The target is the helicase ATP-binding domain of a putative ATP-dependent RNA helicase from Heliothis virescens ascovirus 3e.

Target sequence: TTPRSPIDGIIVIHGVGTGKTLTAILAMINNITAGHDQGMKRGLVLTPNRAVMNSFRNELNCYYRSRFSDRHLNDFEIDRYLSKTFFFNTITAFANTVSRTSDVVLHKEWNATFVVIDEAHDLSVQGVDYPKINGFLKLLTSRKVILLTATPMRNNLSDLVPLHNLLMKL

Starting minibinder sequence: MDEQDMALYLGFLEEAAKDAQENKISKEEIKEALKKSRELLKEVEKKGYKKLVERVKEAIEVLEKKLKQ

Here is the predicted structure of the unmutated complex.
């Protein structure tokens, strides 16, 4: 995805254990560093659990610290920027927050966000979280979405429809 | 630093400028961000990264204006 693309989302089918976290983080960073007027303003990573969330957070921290610590920015400056630019939550906790927040506030707070959803195949269309996450994404008139999944089709091709619907703006 | 690293670093400075406009950082922090921005400007001008030059100059202008208030 690019800052000017009319296509604002992709599905990334990943193998177990290697590369997916860094790949998603790099995509997010590249889209944020294109500038606030031409790119995304922030990143949001939604994961199935806290352990996965911490893996994303740790990888992001390592990426930035390896490039700037002790040369240009101290640890406080890096932490401040990262906490204001990158947000992490579990899918369920975020879905609950969305359901209790007005559409106007959600749009104002989250427009221009690069969204990563890990293990997106776990968002069942019959589950309580799917309509909340889908509705949230539809509120954003400027956004990019990456869905990470190891198993996009469990039973048949119709399993792709819920994932595709998350990427559609309507 | 290559162009991508300079863009990442500029992101920090642009957030500092935004914080300054919102009165979220001290004058001392504004001075430090301005110093770093001027140093970055020299580097991006030397390497000819025109889009980054414009962004750095804009951040500098914001920071300088807040120091005069």
């Amino acid at each position: 995805t690019t800052p000017r693309s009319p296509i604002d989302g992709i599905i990334v089918i990943h193998g177990v254990g290697t590369g997916k976290t860094l790949t998603a983080i790099l995509a997010m960073i590249n889209n944020i560093t294109a500038g606030h007027d031409q790119g995304m303003k922030r990143g949001l990573v939604l994961t199935p659990n806290r352990a996965v969330m911490n893996s994303f957070r740790n990888e992001l921290n390592c990426y930035y610290r390896s490039r700037f610590s002790d040369r240009h920015l101290n640890d406080f400056e890096i932490d401040r920027y990262l906490s204001k630019t990158f947000f992490f939550n579990t899918i369920t906790a975020f879905a609950n927050t969305v359901s209790r927040t007005s559409d106007v506030v959600l749009h104002k707070e989250w427009n221009a966000t690069f969204v990563v959803i890990d293990e997106a195949h776990d968002l069942s269309v019959q589950g309580v979280d799917y309509p909340k996450i889908n509705g949230f994404l539809k509120l954003l008139t400027s956004r990019k979405v990456i869905l990470l999944t190891a198993t996009p089709m469990r039973n048949n091709l119709s399993d792709l429809v819920p994932l595709h619907n998350l990427l559609m703006k309507l | 630093m290559d162009e991508q690293d300079m863009a990442l670093y500029l992101g920090f400075l642009e957030e500092a400028a935004k914080d300054a406009q919102e009165n979220k950082i001290s004058k001392e922090e504004i001075k430090e961000a301005l110093k770093k921005s001027r140093e970055l400007l020299k580097e991006v001008e030397k390497k000819g990264y025109k889009k980054l030059v414009e962004r750095v100059k804009e951040a500098i202008e914001v920071l300088e204006k807040k120091l005069k208030q």

All structures and outcomes described here come from computational predictions, and no affinity was measured.

The first mutant, D5G+A33S, gave a predicted gain over the starting design. In the binder's first helix, D5 had formed a salt bridge with target R67, whereas glycine only grazed R67 and F68. The arginine found a new partner in binder D2, while binder M1 and Y9 moved from target H72 to F68 and R71, respectively. S33, in the second helix, lightly touched target E77, and binder R55 lost its hydrogen bond to the backbone of target T33. The gain may have come from this resettling of the interface, though it could not be assigned to either substitution. This mutant became the working design.

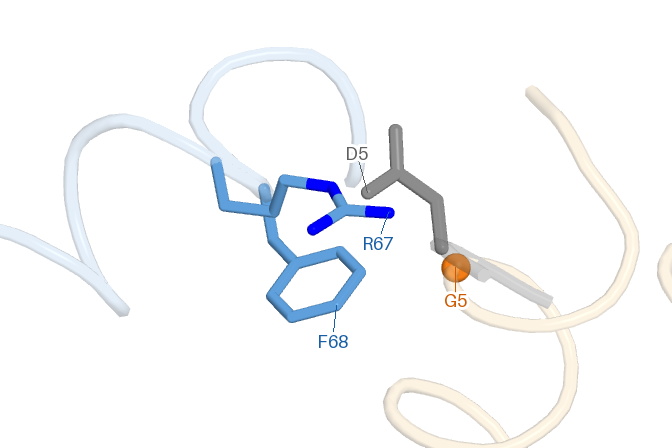
D5G is shown beside target R67 and F68, with the old side chain in gray, the new one in orange and target residues in blue. These views use one predicted model apiece and draw its polar contacts as dashes; the description keeps to bonds found in a majority of the models.

Y9E+E14Y, both in the first helix, produced a large predicted loss, and the complex could not be modelled reliably. Binder Y9 had rested against target F68, R71 and L73, while E14 had only brushed target A34. Replacing a broad aromatic ring with a small charged group probably suited the greasy F68 and L73 poorly, although E14Y may have contributed.

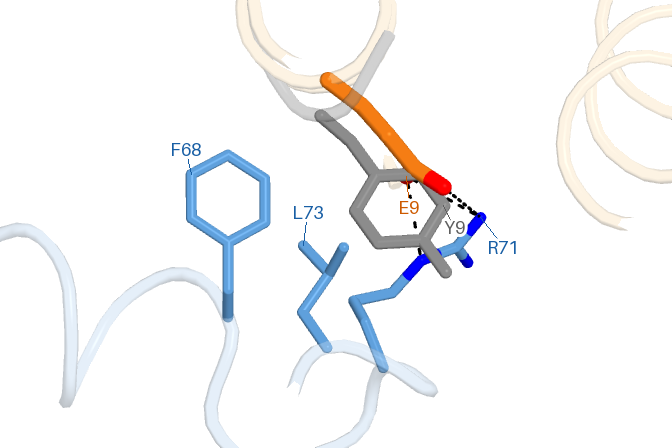
Position 9 is shown for Y9E, with target F68, R71 and L73.

With A16D+K36Y, predicted binding was far weaker, and no dependable binding mode emerged. Binder A16 had been in marginal contact with target R80. K36, in the second helix, had made a salt bridge with target E77 and a hydrogen bond to the backbone of H72. Tyrosine cannot supply that positive charge, which was one plausible cause of the loss.

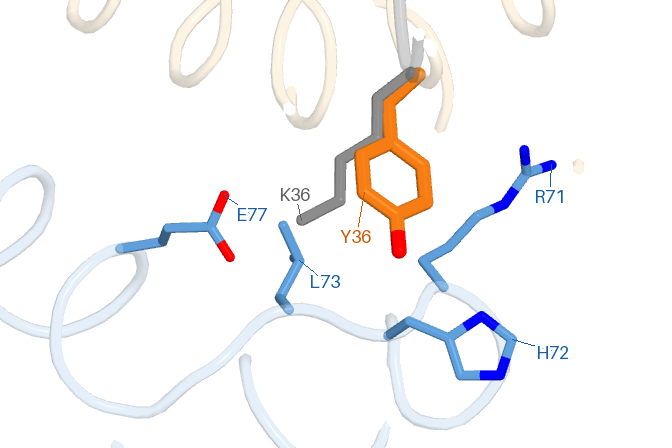
K36Y, overlaid on the working design's pose, is shown with target R71, H72, L73 and E77.

D2N+E15K was predicted to bind much worse, with the binder's placement left uncertain. Each substitution removed an acid from a salt bridge: D2, in the N-terminal loop, had paired with target R67, and E15, in the first helix, had paired with target K84 while also lying against R80. Without a reliable structure, it was unclear whether charge or side-chain shape mattered more.

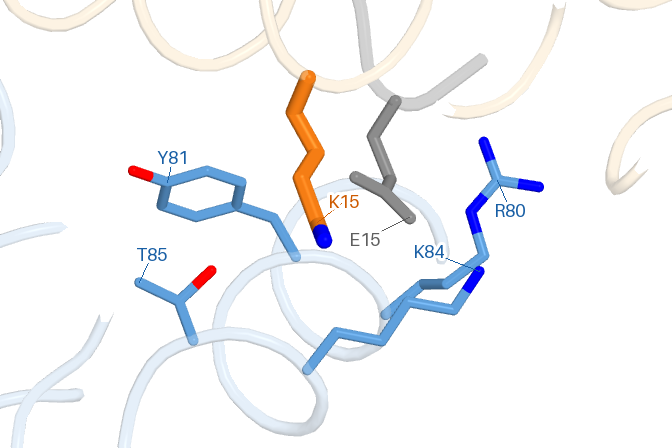
E15K is shown among target R80, Y81, K84 and T85.

The predicted effect of L8A+Y9F was strongly negative, and the model settled on no trustworthy arrangement. Binder L8 had leaned on target I29 and F68, and alanine was probably too short to fill that hydrophobic space. Phenylalanine kept the ring that Y9 had presented to target F68, R71 and L73 and lacked only the hydroxyl. Truncation at position 8 was thus the likelier cause, though neither change was tested alone.

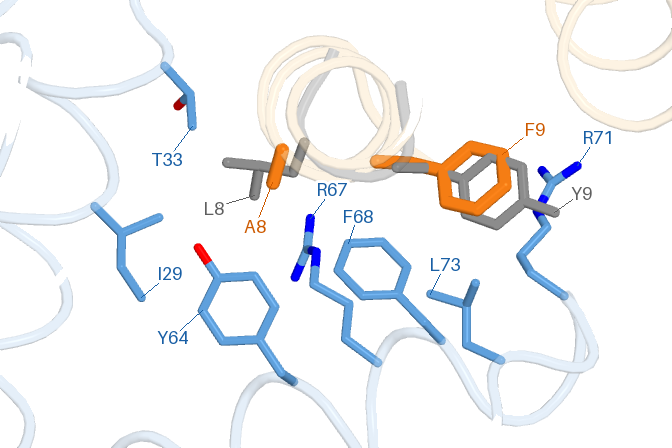
L8A and Y9F are shown with target residues including I29, F68, R71 and L73.

Q4Y+G5Q was expected to reduce affinity sharply. Locally, little seemed amiss: binder Y4 retained the hydrogen bond from Q4 to target N30 and added packing there, while Q5 touched target R67 and F68 as lightly as glycine had. Nearby, however, binder M1 lost target F68, D2 lost its salt bridge with R67, and L8 lost I29. The extra bulk may have unseated this end of the first helix.

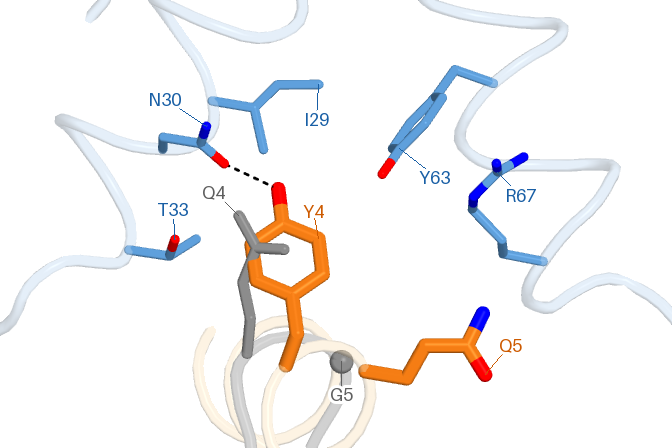
Q4Y and G5Q are shown near target I29, N30, T33, Y63 and R67.

E15Q+K36V brought a large predicted loss and gave no credible model of the complex. Two salt bridges were removed together, from binder E15 to target K84 and from binder K36 to target E77. Valine also lacks a side-chain donor to bond with the backbone of target H72. This was a second hint that K36 mattered, again confounded by an accompanying substitution.

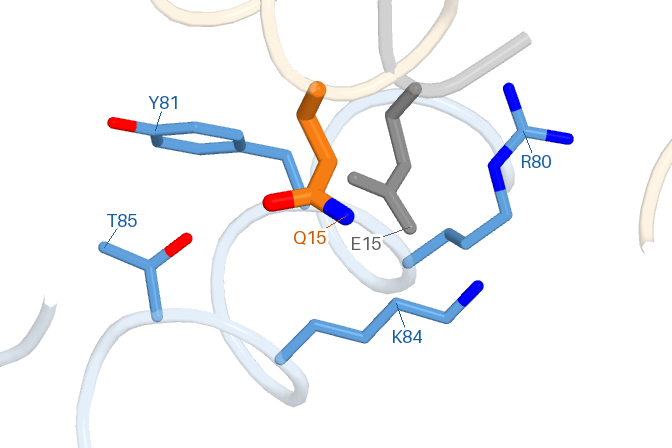
E15Q is shown facing target R80, Y81, K84 and T85.

For D2E+A16D, predicted binding was much weaker, and the binder could not be positioned with confidence. Glutamate preserved the charge with which binder D2 had engaged target R67, and an aspartate at position 16 might have seemed a good match for target R80. The earlier contacts did not explain the result. A16D had now appeared in two large losses, suggesting that this helical position tolerated aspartate poorly.

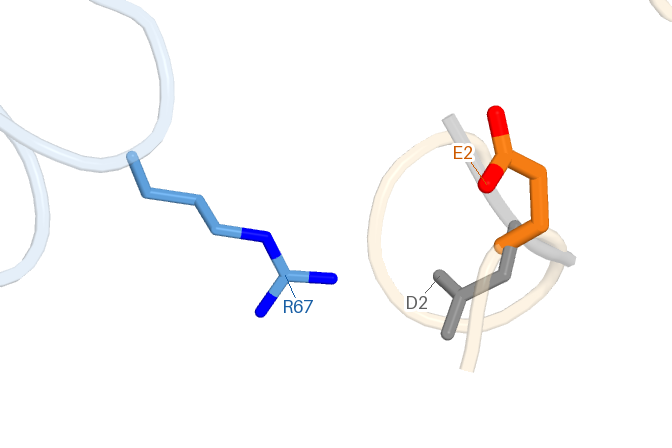
D2E, superimposed on the working design's pose, is shown with target R67.

Q4V+E43Y was predicted to bind far worse and yielded no reliable structure. Binder Q4 had hydrogen-bonded to target N30, and E43, in the second helix, had formed a salt bridge with target R71. Valine cannot make that hydrogen bond and tyrosine cannot replace that charge, so either could have been responsible.

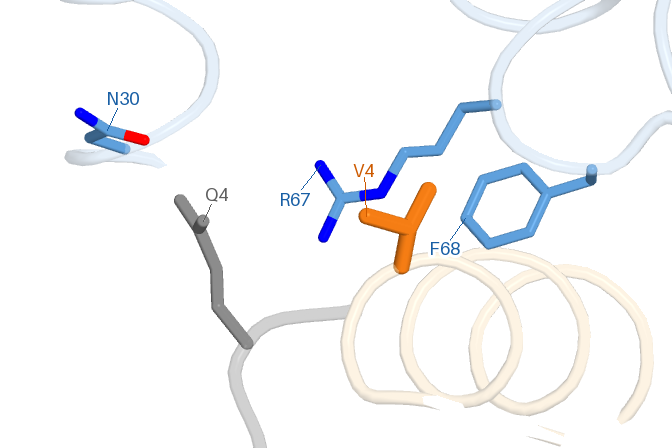
Q4V, placed on the working design's pose, is shown with target N30, R67 and F68.

F12K+E15I had a strongly negative predicted effect, leaving the binding mode unresolved. Binder F12 had sat in the hydrophobic middle of the site, among target Y64, F68, L73, I78 and Y81. Burying a lysine there would likely be costly, because its charge would lose contact with water. Isoleucine at position 15 also gave up the salt bridge with target K84.

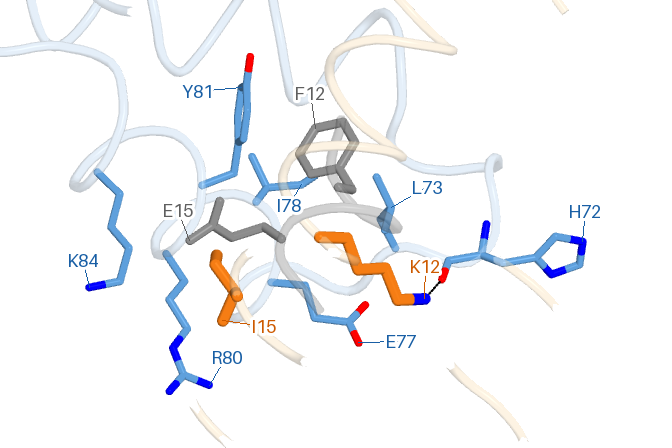
F12K and E15I are shown with target residues including L73, I78, R80, Y81 and K84.

E15D+A16I was expected to reduce affinity. Binder D15 kept the salt bridge with target K84 but lay against Y81 instead of R80, and I16 found no lasting partner. Binder M1 and Y9 picked up target H72 and L8 picked up R67, but Y9 lost R71 and F12 lost Y64 and F68. The helix appeared to have shifted at the expense of its central packing, and retaining the salt bridge had not been enough to prevent a loss.

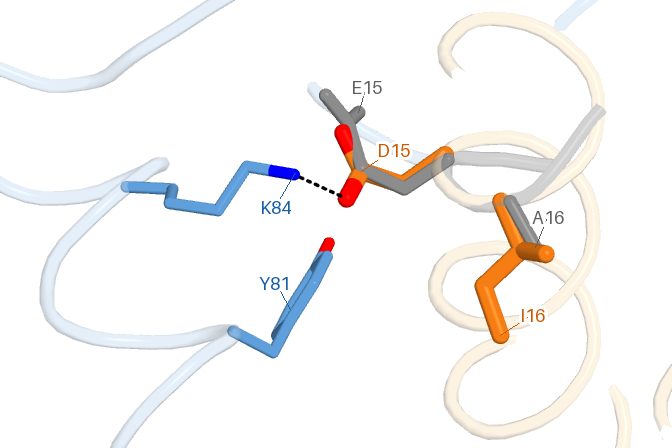
E15D and A16I are shown with target Y81 and K84, the earlier binder being overlaid on the new pose.

G11P+F12I was predicted to bind better. Binder P11 settled against target Y81, which glycine had only skimmed. I12 kept the contacts with target Y64, F68, L73 and Y81 and exchanged I78 for E77, so the central position did not seem to need an aromatic ring. Binder M1, D19 and K36 also gained packing against target R71, R80 and L73, respectively. A more compact hydrophobic side chain may have let the surfaces fit more closely, although the proline, usually an awkward residue within a helix, could also have played a part. Both substitutions were carried forward.

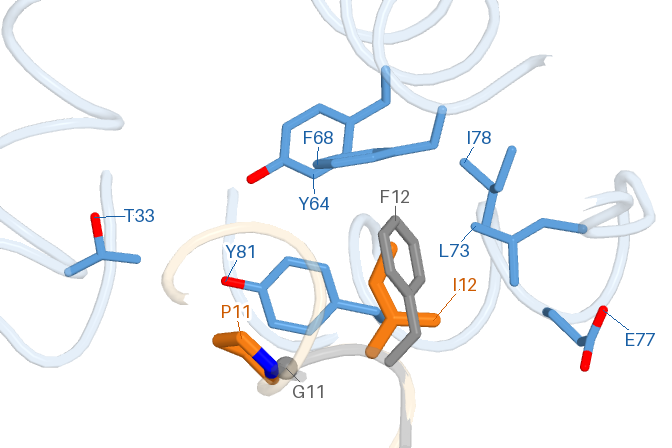
F12I and G11P are shown with target residues including Y64, F68, L73, E77 and Y81.

Q4K+L8M gave a predicted gain. Binder K4 only brushed target N30 and R67 in this model, without the hydrogen bond that Q4 had made to N30. M8 kept target I29 and F68, let go of T33, and reached Y63 and Y64. The long, flexible methionine plausibly fitted further into this aromatic patch than leucine had, though its effect was not separated from that of K4. The mutant became the new working design.

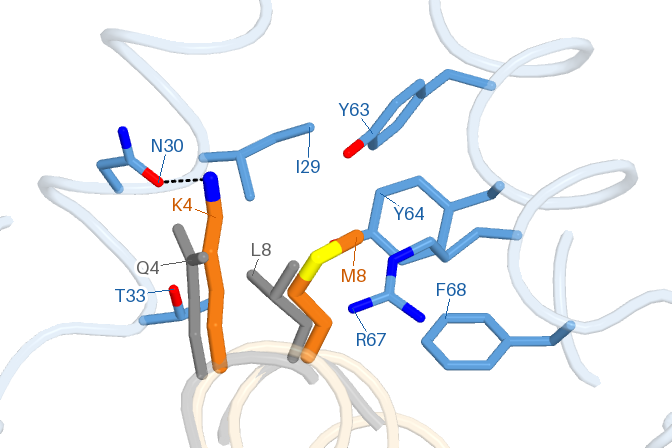
L8M and Q4K are shown with target residues including I29, N30, Y63, Y64 and F68.

P11G+E28K left predicted binding essentially unchanged and was not adopted. Binder G11 again made only slight contact with target Y81, and position 28, in the second helix, had no persistent target contact with either charge. Binder K4 gained packing against target N30, while M1 and D19 lost theirs against R71 and R80. The proline therefore looked dispensable, pointing indirectly to F12I as the more useful half of the earlier pair.

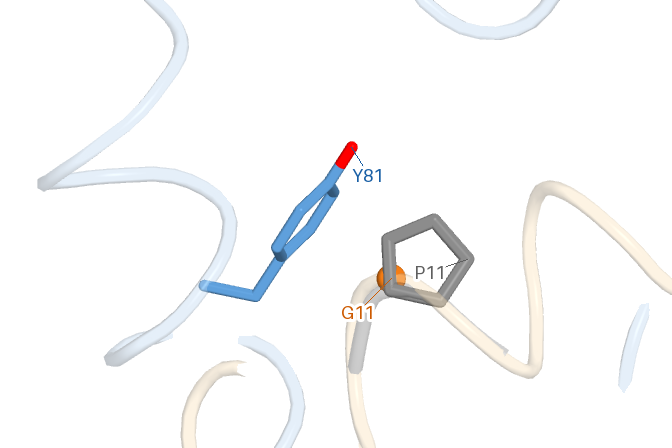
P11G is shown next to target Y81.

S33K+E43D, both in the second helix, resulted in a large predicted loss, with no convincing placement of the binder. S33 had been just within reach of target E77, and a lysine there may have crowded the interface or competed with binder K36 for that acid. Aspartate kept the charge of E43 but may have been too short to reach target R71. Both explanations remained conjectures.

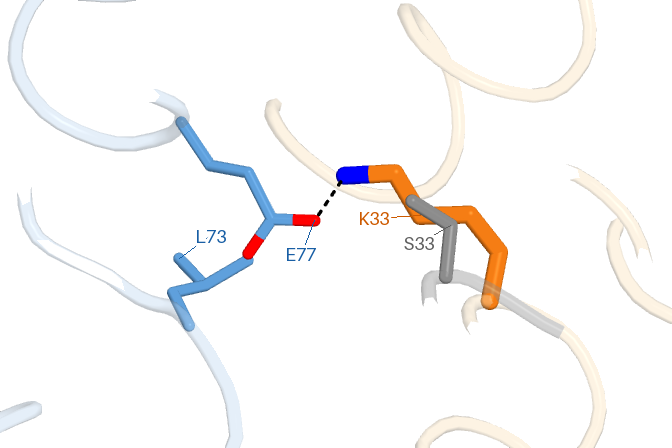
S33K is shown near target L73 and E77.

Predicted binding was far weaker for P11I+K36Y. Binder I11 contacted target T33 as well as Y81. Y36 kept the hydrogen bond to the backbone of target H72 and spread across H72, L73, N74 and E77, but the salt bridge with E77 was gone. Neither the broader packing nor the relief of a like-charge approach between binder K24 and target K84 rescued the mutant. Every replacement of K36 had accompanied a large loss, suggesting that its charge was important, though it was never changed alone.

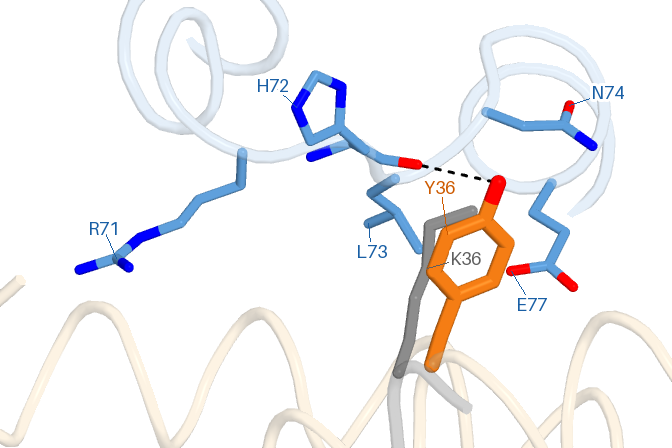
K36Y is shown against target R71, H72, L73, N74 and E77.

The predicted effect of G5D+P11G was about neutral, so the working design stayed as it was. Binder D5 recovered its salt bridge with target R67 as D2 lost its own, suggesting that either acid could serve. G11 loosened the contact with target Y81, while binder A7 gained packing against target T33 and binder R55 regained its hydrogen bond to that residue's backbone. These exchanges appeared to balance out.

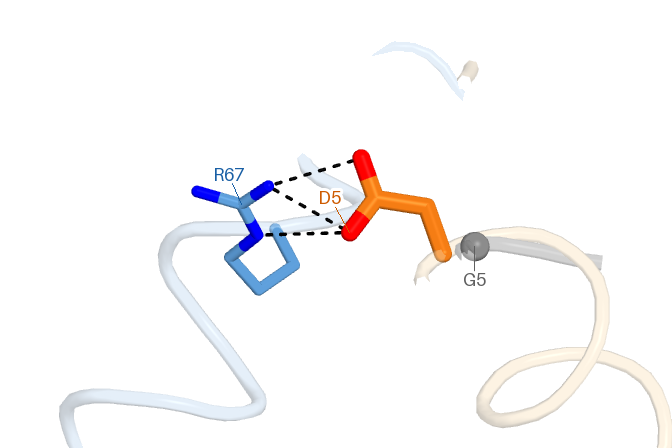
G5D is shown with target R67.

A7L+E15R was expected to enhance affinity. Binder L7 made firm contact with target T33, which alanine had scarcely reached. R15 lay along target R80, Y81 and K84 as glutamate had, but the salt bridges to K84 from both position 15 and binder D19 disappeared. A gain despite placing a positive charge beside two basic residues suggested that packing mattered more here than charge pairing, perhaps because arginine's flat end group suits a tyrosine ring. Lysine at this position had accompanied a large loss, however, and L7 may have supplied the benefit. Both substitutions were kept.

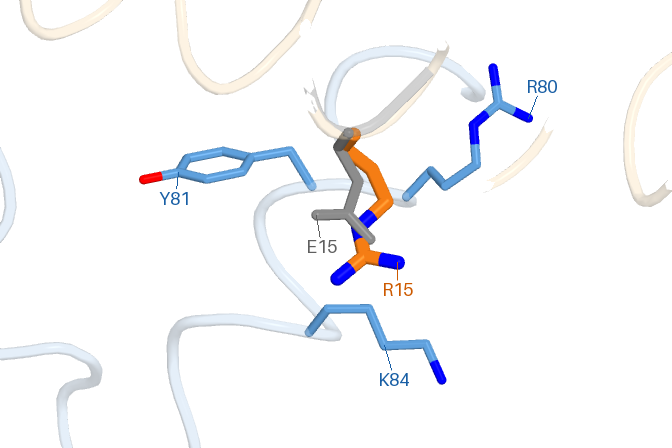
E15R is shown with target R80, Y81 and K84.

This last mutant was the best design overall. It carried Q4K+D5G+A7L+L8M+G11P+F12I+E15R+A33S, had a confidently modelled interface, and was predicted to bind far better than the starting design.

Final sequence: MDEKGMLMYLPILERAAKDAQENKISKEEIKESLKKSRELLKEVEKKGYKKLVERVKEAIEVLEKKLKQ

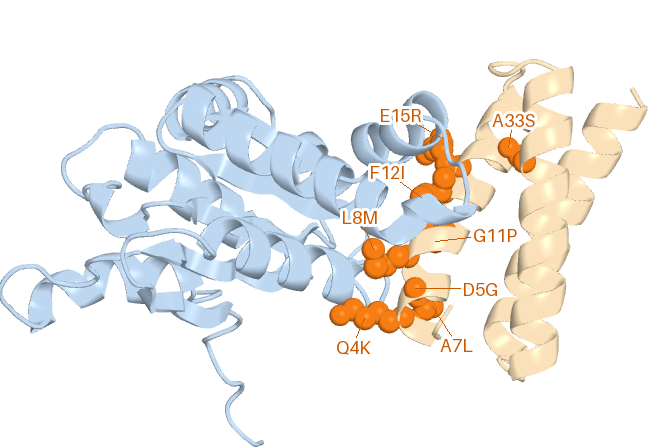
The whole final complex is shown with the target in pale blue, the binder in pale orange and the side chains that differ from the start as orange spheres.

For this target, the predictions favored a helix presenting hydrophobic side chains to the surface formed by target I29, Y63, Y64, F68, L73 and Y81. Binder positions 8, 9 and 12 carried this core, with a long nonpolar residue such as methionine at 8, tyrosine at 9 and isoleucine at 12. Leucine at 7 extended it to target T33, while position 11 accepted proline or glycine. Position 15 did best with a long side chain lying along target R80, Y81 and K84, and it did not need to be acidic.

Around the core, the favored designs paired binder K36 with target E77 and the H72 backbone, binder E43 with target R71, binder D19 with target R80, and an aspartate at binder position 2 or 5 with target R67. Position 4 suited a flexible polar residue, with K4 hydrogen-bonding to target N30 in the final model. The predictions argued against charges at binder positions 9 and 12, truncation at 8, added bulk at 4 and 5 together, and replacement of A16, K36 or E43. Because every mutant combined two substitutions, these preferences for individual positions remained inferences.